Side chain changes in a minibinder designed against YncA

The target was the L-amino acid N-acyltransferase YncA from Thalassobaculum, or possibly one domain of it: MTLETVRSKPAGLPSTDLPPIVFIPAGAEDIDRLVDLKVAVMRGELERLGRYTPERAREKFVARFSPERTRLIDLDGRFAGCVTVTDHGAHVEIEHLYLTPACHGSGLGSRIMGVLMDEARALGKPIRLTVLNGSPANRFYQRLGFVETERDPIDIQYFWTP

The starting design was an 81-residue minibinder: MTEAELVEDLIRRALAAARAEAGKGFSLADVEEVERVLRREAKTKDEFRSALFNAANDARLPKELRAVLRRFYRDAFLSKD

In silico complex, binder last:
């Protein structure tokens, strides 16, 4: 992951003026902010499935939080979200891709996934991820070329290969 | 509990979930193959998580067995709910 815009891109025209994405390693001190972000993004979907309480949302996130695999997303000096990326050897798993509401509809999610898909391509590894059944995120990943491999009443499994 | 005991407990619980559904599209021999892989690859909790994830997505295993492993993985490691 690079911290700088490729101003020196070979033979290229100048980049468009979108601000660069910066990934920052998460720490334990980020837990409360990331729980709040999860709630802001996921609450409606979890309520629809009958699986939301504030206690459950916090408990589940705290129990599974891995700062060493979680990246904060900075856009133009401002906190824009997070993503967790795990290399399992045979597959890369992406989870907790949460963007602040101010960044929705901006194309940021597609840009972040483009970077992660490039990382996976460089490793020669496919990506797998899981989306709640009925979530708008299902259409998002399908448009990026992810294909459904399995589903149950709770969630849908997705696969992308370079 | 030591990490080795934790990993042993996780392996036993994953295999128990799979054995409970043996005969529904896969055999006890398929479960024994998963056991061999998990015990070979998982000495830490992180290694168990990855070995289970990879087995749950291993196309050489029966689809129904992969589904059992995936449900166990979700319950043990995912925080999306």
């Amino acid at each position: 992951m690079t911290l700088e815009t490729v101003r020196s891109k070979p033979a290229g025209l100048p980049s468009t003026d979108l601000p660069p994405i910066v990934f920052i390693p998460a720490g334990a001190e980020d837990i409360d902010r990331l729980v709040d972000l999860k709630v802001a993004v996921m609450r409606g979907e979890l309520e629809r499935l009958g699986r939301y309480t504030p206690e459950r949302a916090r408990e589940k996130f705290v129990a599974r939080f891995s700062p060493e695999r979680t990246r904060l997303i900075d856009l133009d000096g401002r906190f824009a979200g997070c993503v967790t990326v795990t290399d399992h050897g045979a597959h890369v798993e992406i989870e907790h891709l949460y963007l602040t509401p101010a960044c929705h509809g901006s194309g940021l999610g597609s840009r972040i996934m483009g970077v992660l898909m490039d990382e996976a391509r460089a490793l020669g590894k496919p990506i797998r991820l899981t989306v709640l059944n009925g979530s708008p995120a299902n259409r998002f990943y399908q448009r990026l070329g992810f294909v459904e491999t399995e589903r149950d009443p709770i969630d849908i499994q997705y696969f992308w290969t370079p | 509990m030591t990490e080795a005991e934790l990993v042993e407990d996780l392996i036993r619980r994953a295999l128990a979930a799979a054995r409970a559904e043996a005969g529904k599209g896969f055999s006890l021999a398929d479960v024994e193959e998963v056991e061999r892989v998990l015990r070979r690859e998982a000495k830490t909790k992180d290694e168990f998580r990855s070995a289970l994830f990879n087995a749950a997505n291993d196309a050489r295993l029966p689809k129904e067995l992969r589904a059992v492993l995936r449900r166990f993985y979700r319950d043990a490691f995912l925080s999306k709910d």

The site spanned helices, strands and loops of YncA, and the binder faced it with its third and fourth helices and a C-terminal tail. All structures and effects here came from a prediction model, and none was confirmed by experiment. Each candidate changed the binder and was compared with the reference, the best design up to that point.

The first candidate, Phe53Ile in helix 3, ranked far worse. Phe53 had rested against the target's His88, His91, Glu93 and Arg128, whereas the variant could not be placed with confidence. A smaller, branched side chain probably could not cover the same surface as the flat ring.

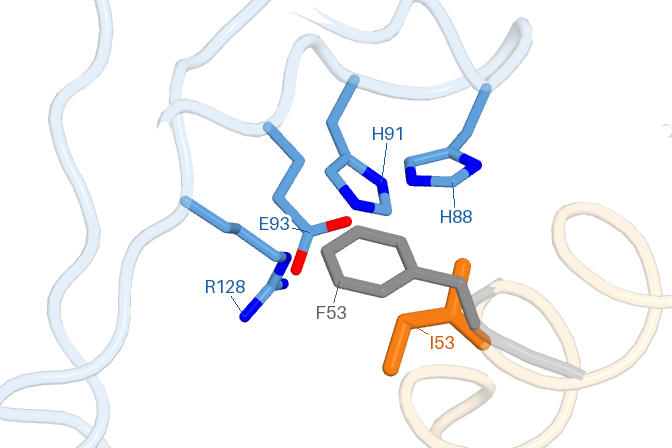
Phe53Ile beside target His88, His91, Glu93 and Arg128, with the old side chain gray, the new one orange and the target's residues blue. Each close-up shows one of several predicted models, with close polar atoms joined by dashes; the text goes by what most predictions agree on, which may be fewer bonds.

Arg74Tyr, in helix 4, was strongly disfavored by the calculation. The arginine had formed salt bridges with the target's Asp152 and Asp155 and leaned on its Ile154. Tyrosine has no positive charge to offer those carboxylates, which may be why no reliable pose emerged.

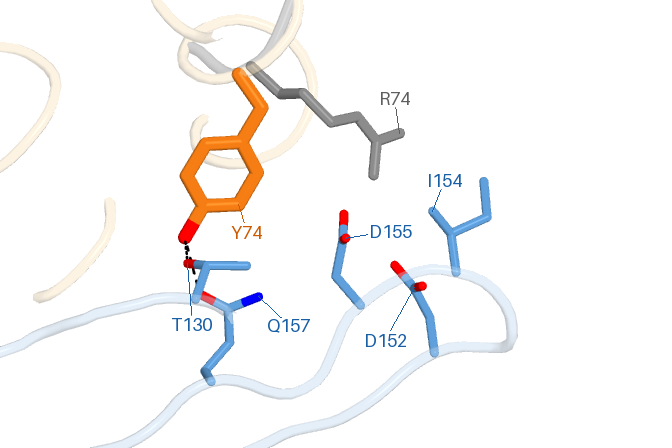
Arg74Tyr with target Asp152, Ile154 and Asp155.

Ala76Glu, also in helix 4, ranked better and became the reference. The alanine's backbone had hydrogen-bonded to the target's Arg64, which the glutamate only grazed, while binder Asn57 gained contact with target His91. An acid may suit this basic neighborhood, but no salt bridge appeared and the contacts did not clearly explain the gain.

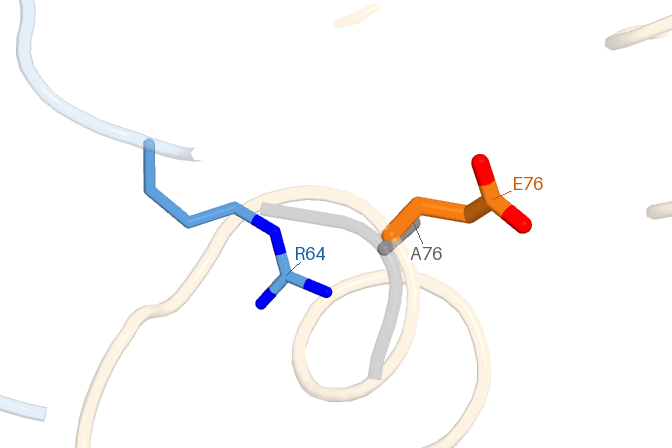
Ala76Glu with target Arg64.

Asp46Tyr and Asn54Met, together in helix 3, were predicted to be very damaging. Asp46 had paired with the target's Arg69, and Asn54 had hydrogen-bonded to the backbone of its His88. The variant's binding mode was uncertain. Both replacements were poorly suited to those polar roles, and either could have been responsible.

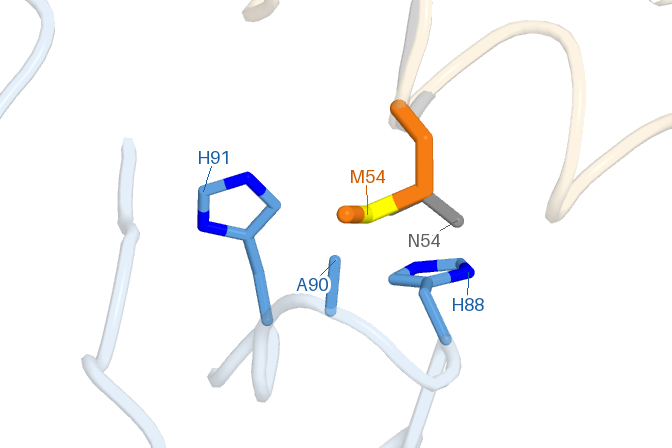
Asn54Met, laid onto the earlier design's pose, with target His88, Ala90 and His91.

The calculation favored Lys63Arg in helix 4 combined with Asp81Ile at the tail's tip, and both were carried forward. Lys63 had made no lasting contact, but arginine formed a salt bridge with the target's Glu150, which binder Arg70 relinquished. Ile81 gave up the aspartate's salt bridges to target Arg51 and Arg56, instead nestling against Arg51, Leu132 and Ile154, with a backbone hydrogen bond to Arg56. Nonpolar packing may have repaid the lost charge pairs, though neither change was tested alone.

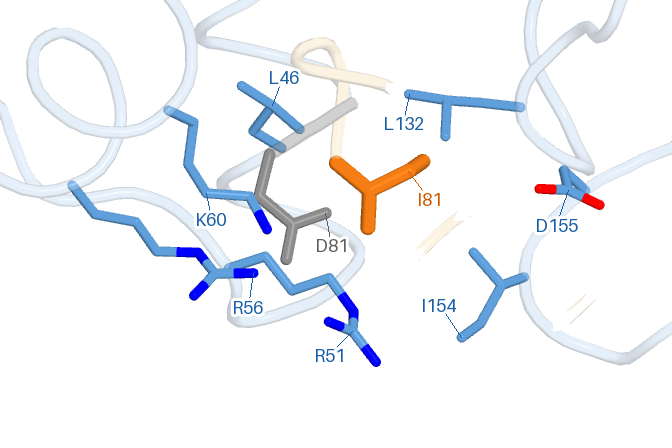
Asp81Ile with target Arg51, Arg56, Leu132 and Ile154.

Ile81Phe was predicted to be tolerated, ranking about level with the reference, so isoleucine stayed. The ring kept the target's Leu132 and Ile154 as neighbors and traded its Arg51 for Thr130 and Asp155, while the backbone bond to Arg56 held. This patch seemed to accept either hydrophobic shape.

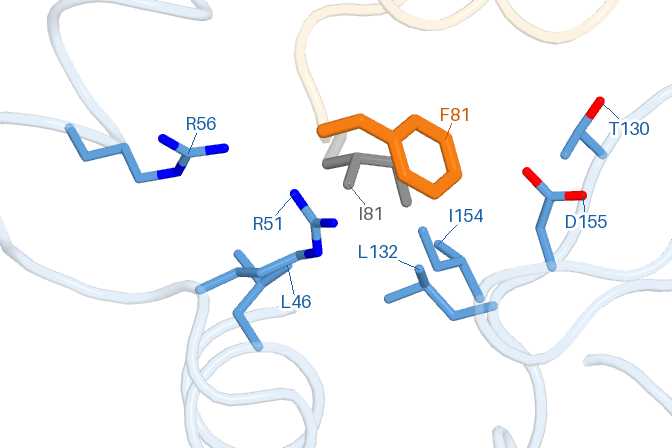
Ile81Phe with target Arg51, Thr130, Leu132, Ile154 and Asp155.

With Arg49Glu and Ser50Thr in helix 3, the binder was less likely to bind, by the model. Arg49 had formed salt bridges with the target's Glu93 and Glu95, despite lying near its Arg69. Glutamate reversed this, pairing with Arg69 but facing the acids with a like charge. Thr50 preserved the serine's hydrogen bond to target His88, so the charge reversal was the likelier cause, even with new contacts forming in helix 4 and the tail.

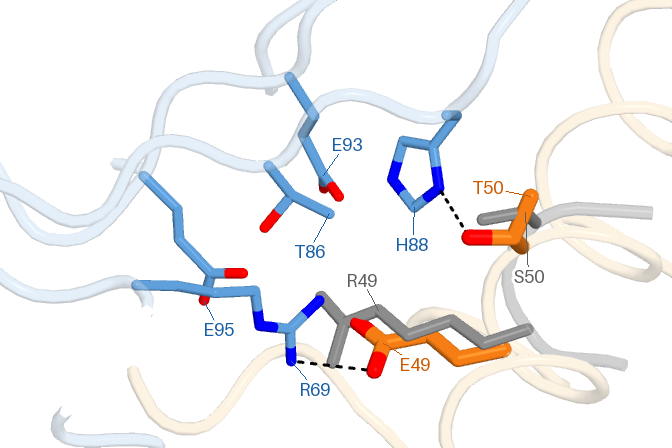
Arg49Glu and Ser50Thr with target Arg69, His88, Glu93 and Glu95.

Arg49Ala, joined by Asp75Asn in helix 4, ranked far worse. Alanine could not reach the target's Glu93 and Glu95 and scarcely met its His88. Position 75 lost its backbone hydrogen bond to target Arg64 and only brushed Lys60, and the bridge from binder Arg63 to target Glu150 disappeared too. The damage may therefore have had several sources.

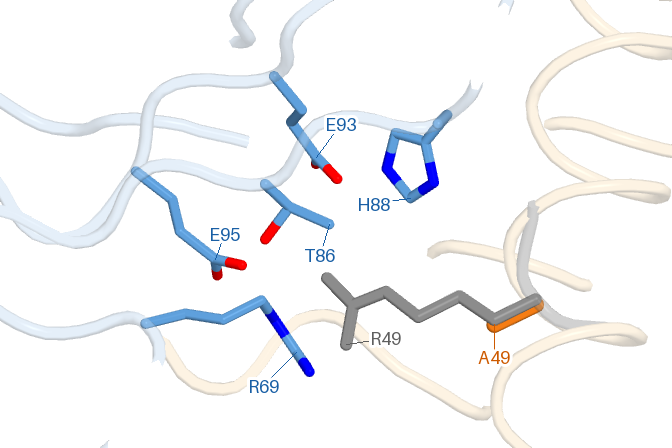
Arg49Ala with target His88, Glu93 and Glu95.

Ser79Asp and Lys80Asn, both in the tail, were predicted to be advantageous and gave the new reference. Asp79 kept the serine's hydrogen bonds to the target's Lys38 and His96, and added a salt bridge to Lys38 and packing against Phe61 and His96. Lys80 had bonded to the backbone of target Thr130; asparagine instead touched Met42 and hydrogen-bonded to Tyr98. A more negative tail plausibly suited the target's nearby Lys38, Lys60 and Arg64, but the credit belonged to the pair.

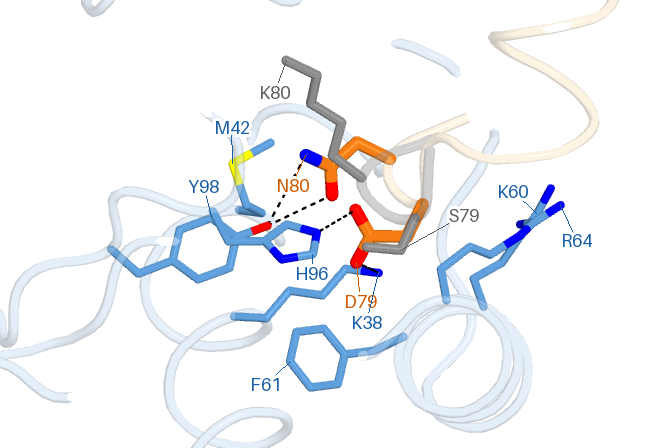
Ser79Asp and Lys80Asn with target Lys38, Met42, Phe61, His96 and Tyr98.

The calculation strongly disfavored Arg49Asn with Arg70Ile, a change in helix 4. The short, neutral Asn49 lost the bridges to the target's Glu93 and Glu95. Ile70 still lay against target Gln157, as the arginine had, but hydrogen bonds between the binder and target Arg64 were reshuffled. Removing positive charge beside acidic parts of the target probably hurt, at either position or both.

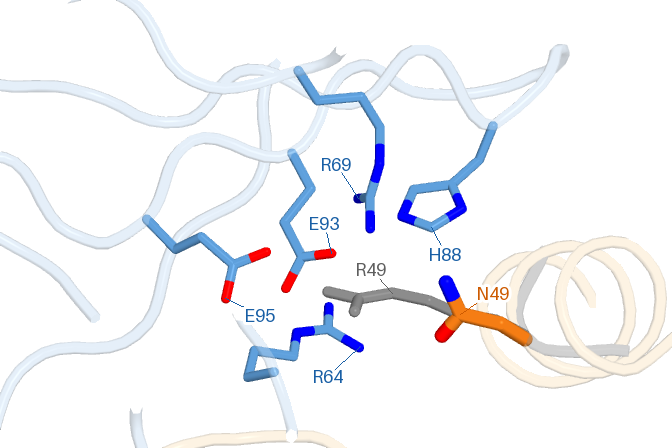
Arg49Asn with target Arg64, His88, Glu93 and Glu95.

Asn57Gln in helix 3, together with Glu76Tyr, ranked worse. Like the asparagine, Gln57 touched the target's His91 and hydrogen-bonded to its Arg128. Tyr76 retained the backbone bond to target Arg64 that Glu76 made in this reference. The contacts left the decline unexplained.

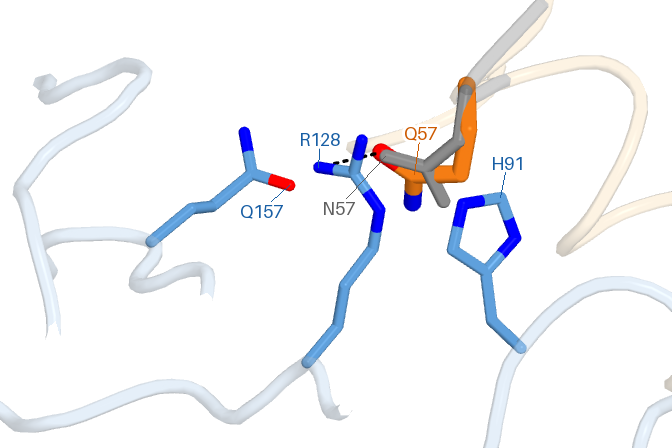
Asn57Gln with target His91, Arg128 and Gln157.

Ile81Phe, now tried alongside Asp79 and Asn80, ranked about the same as the reference and was not kept. The ring left the target's Arg51 and Ile154 to lie along Thr130, Val131, Leu132 and Asp155, and its backbone bond moved from Arg56 to Lys60. Binder Asp79 lost some contacts as well, suggesting that the tail could settle in several comparable ways.

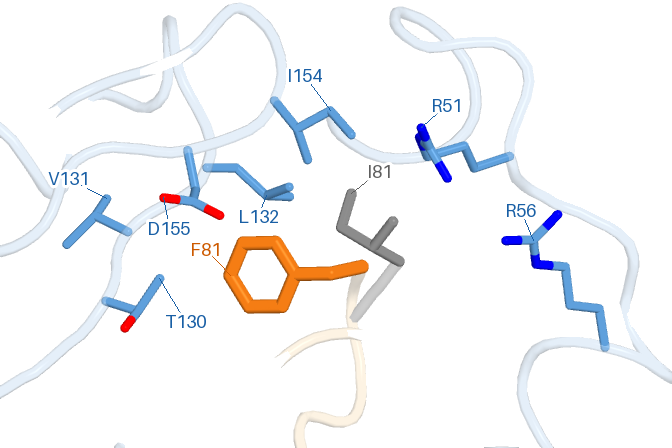
Ile81Phe with target Thr130, Val131, Leu132 and Asp155.

Arg70Ala plus Glu76Asp made the binder much less likely to bind, by the model. Ala70 all but lost the arginine's contact with the target's Gln157, and Asp76 no longer made the backbone bond to its Arg64. Shortening both side chains may have loosened helix 4, although their separate effects were unknown.

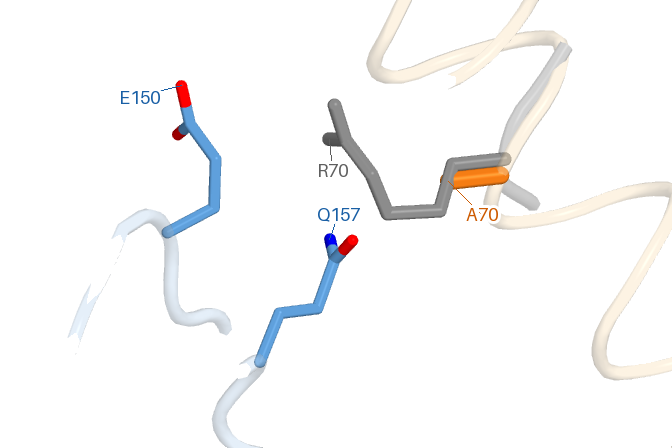
Arg70Ala with target Glu150 and Gln157.

Ser50Asp with Asn57Gln ranked far worse. Both positions kept their hydrogen bonds, to the target's His88 and Arg128 respectively, and binder Arg70 even regained its bridge to target Glu150. These contacts offered no explanation. An added acid on a helix facing the target's Glu93 and Glu95 might have been costly, but glutamine could also have contributed.

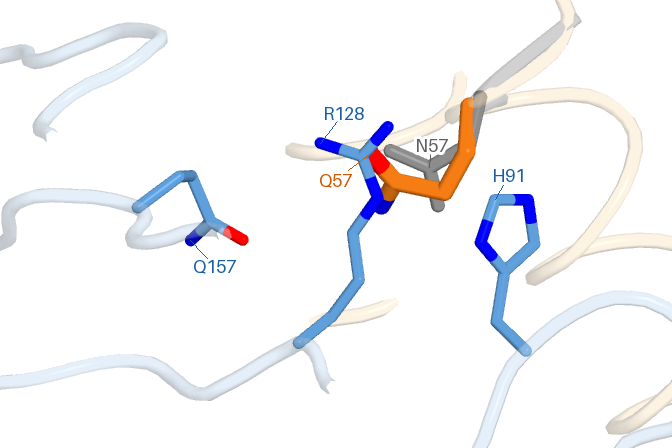
Asn57Gln with target His91, Arg128 and Gln157.

Asn57Leu and Arg74Lys were together predicted to be severely damaging. Leucine stayed against the target's His91 and Arg128 but could not supply the asparagine's hydrogen bond. Lysine kept the bridges to target Asp152 and Asp155 while losing contact with Ile154. Either the amide at 57 or arginine's broad, flat tip at 74 may have mattered, or both.

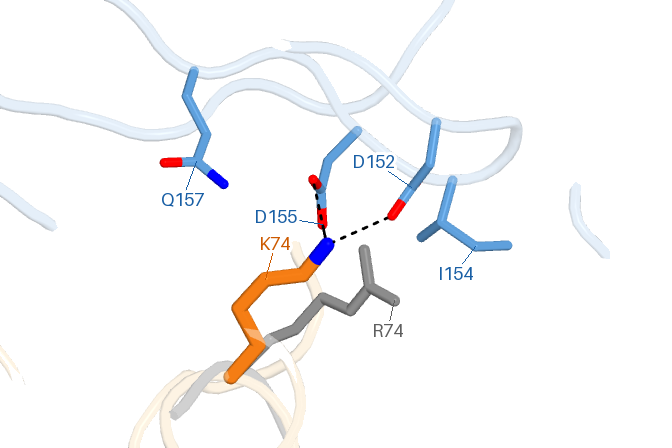
Arg74Lys with target Asp152, Ile154 and Asp155.

The best design overall carried Lys63Arg, Ala76Glu, Ser79Asp, Lys80Asn and Asp81Ile. It ranked far better than the start, and its predicted interface was confident.

Its sequence was: MTEAELVEDLIRRALAAARAEAGKGFSLADVEEVERVLRREAKTKDEFRSALFNAANDARLPRELRAVLRRFYRDEFLDNI

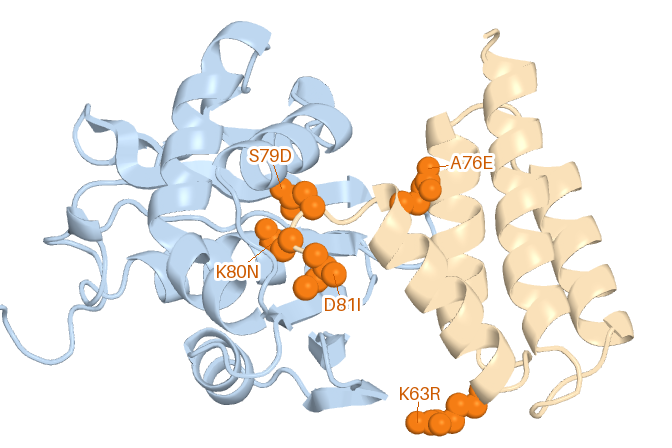
The final complex, with the target pale blue, the binder pale orange and side chains that differ from the start as orange spheres.

For this target, the predictions favored Phe53 against the surface formed by YncA's His88, His91, Glu93 and Arg128, flanked by the binder's small polar Ser50, Asn54 and Asn57. They favored arginines facing the target's acids: binder Arg49 at Glu93 and Glu95, Arg63 at Glu150, and Arg74 at Asp152 and Asp155, with Arg70 beside Gln157. Toward the target's basic residues they favored acids, with binder Asp46 at Arg69, Glu76 near Arg64 and Asp79 at Lys38. The tail did best with Asn80 reaching target Tyr98 and a hydrophobic residue 81, isoleucine or phenylalanine, against target Leu132.

The clearest changes to avoid, by the model, were Phe53Ile and Arg74Tyr, each very damaging alone. Every candidate that replaced Arg49, Asn57 or Arg70 also ranked worse, but those changes came in pairs, so that warning, like the support for most of the other preferences, was less certain.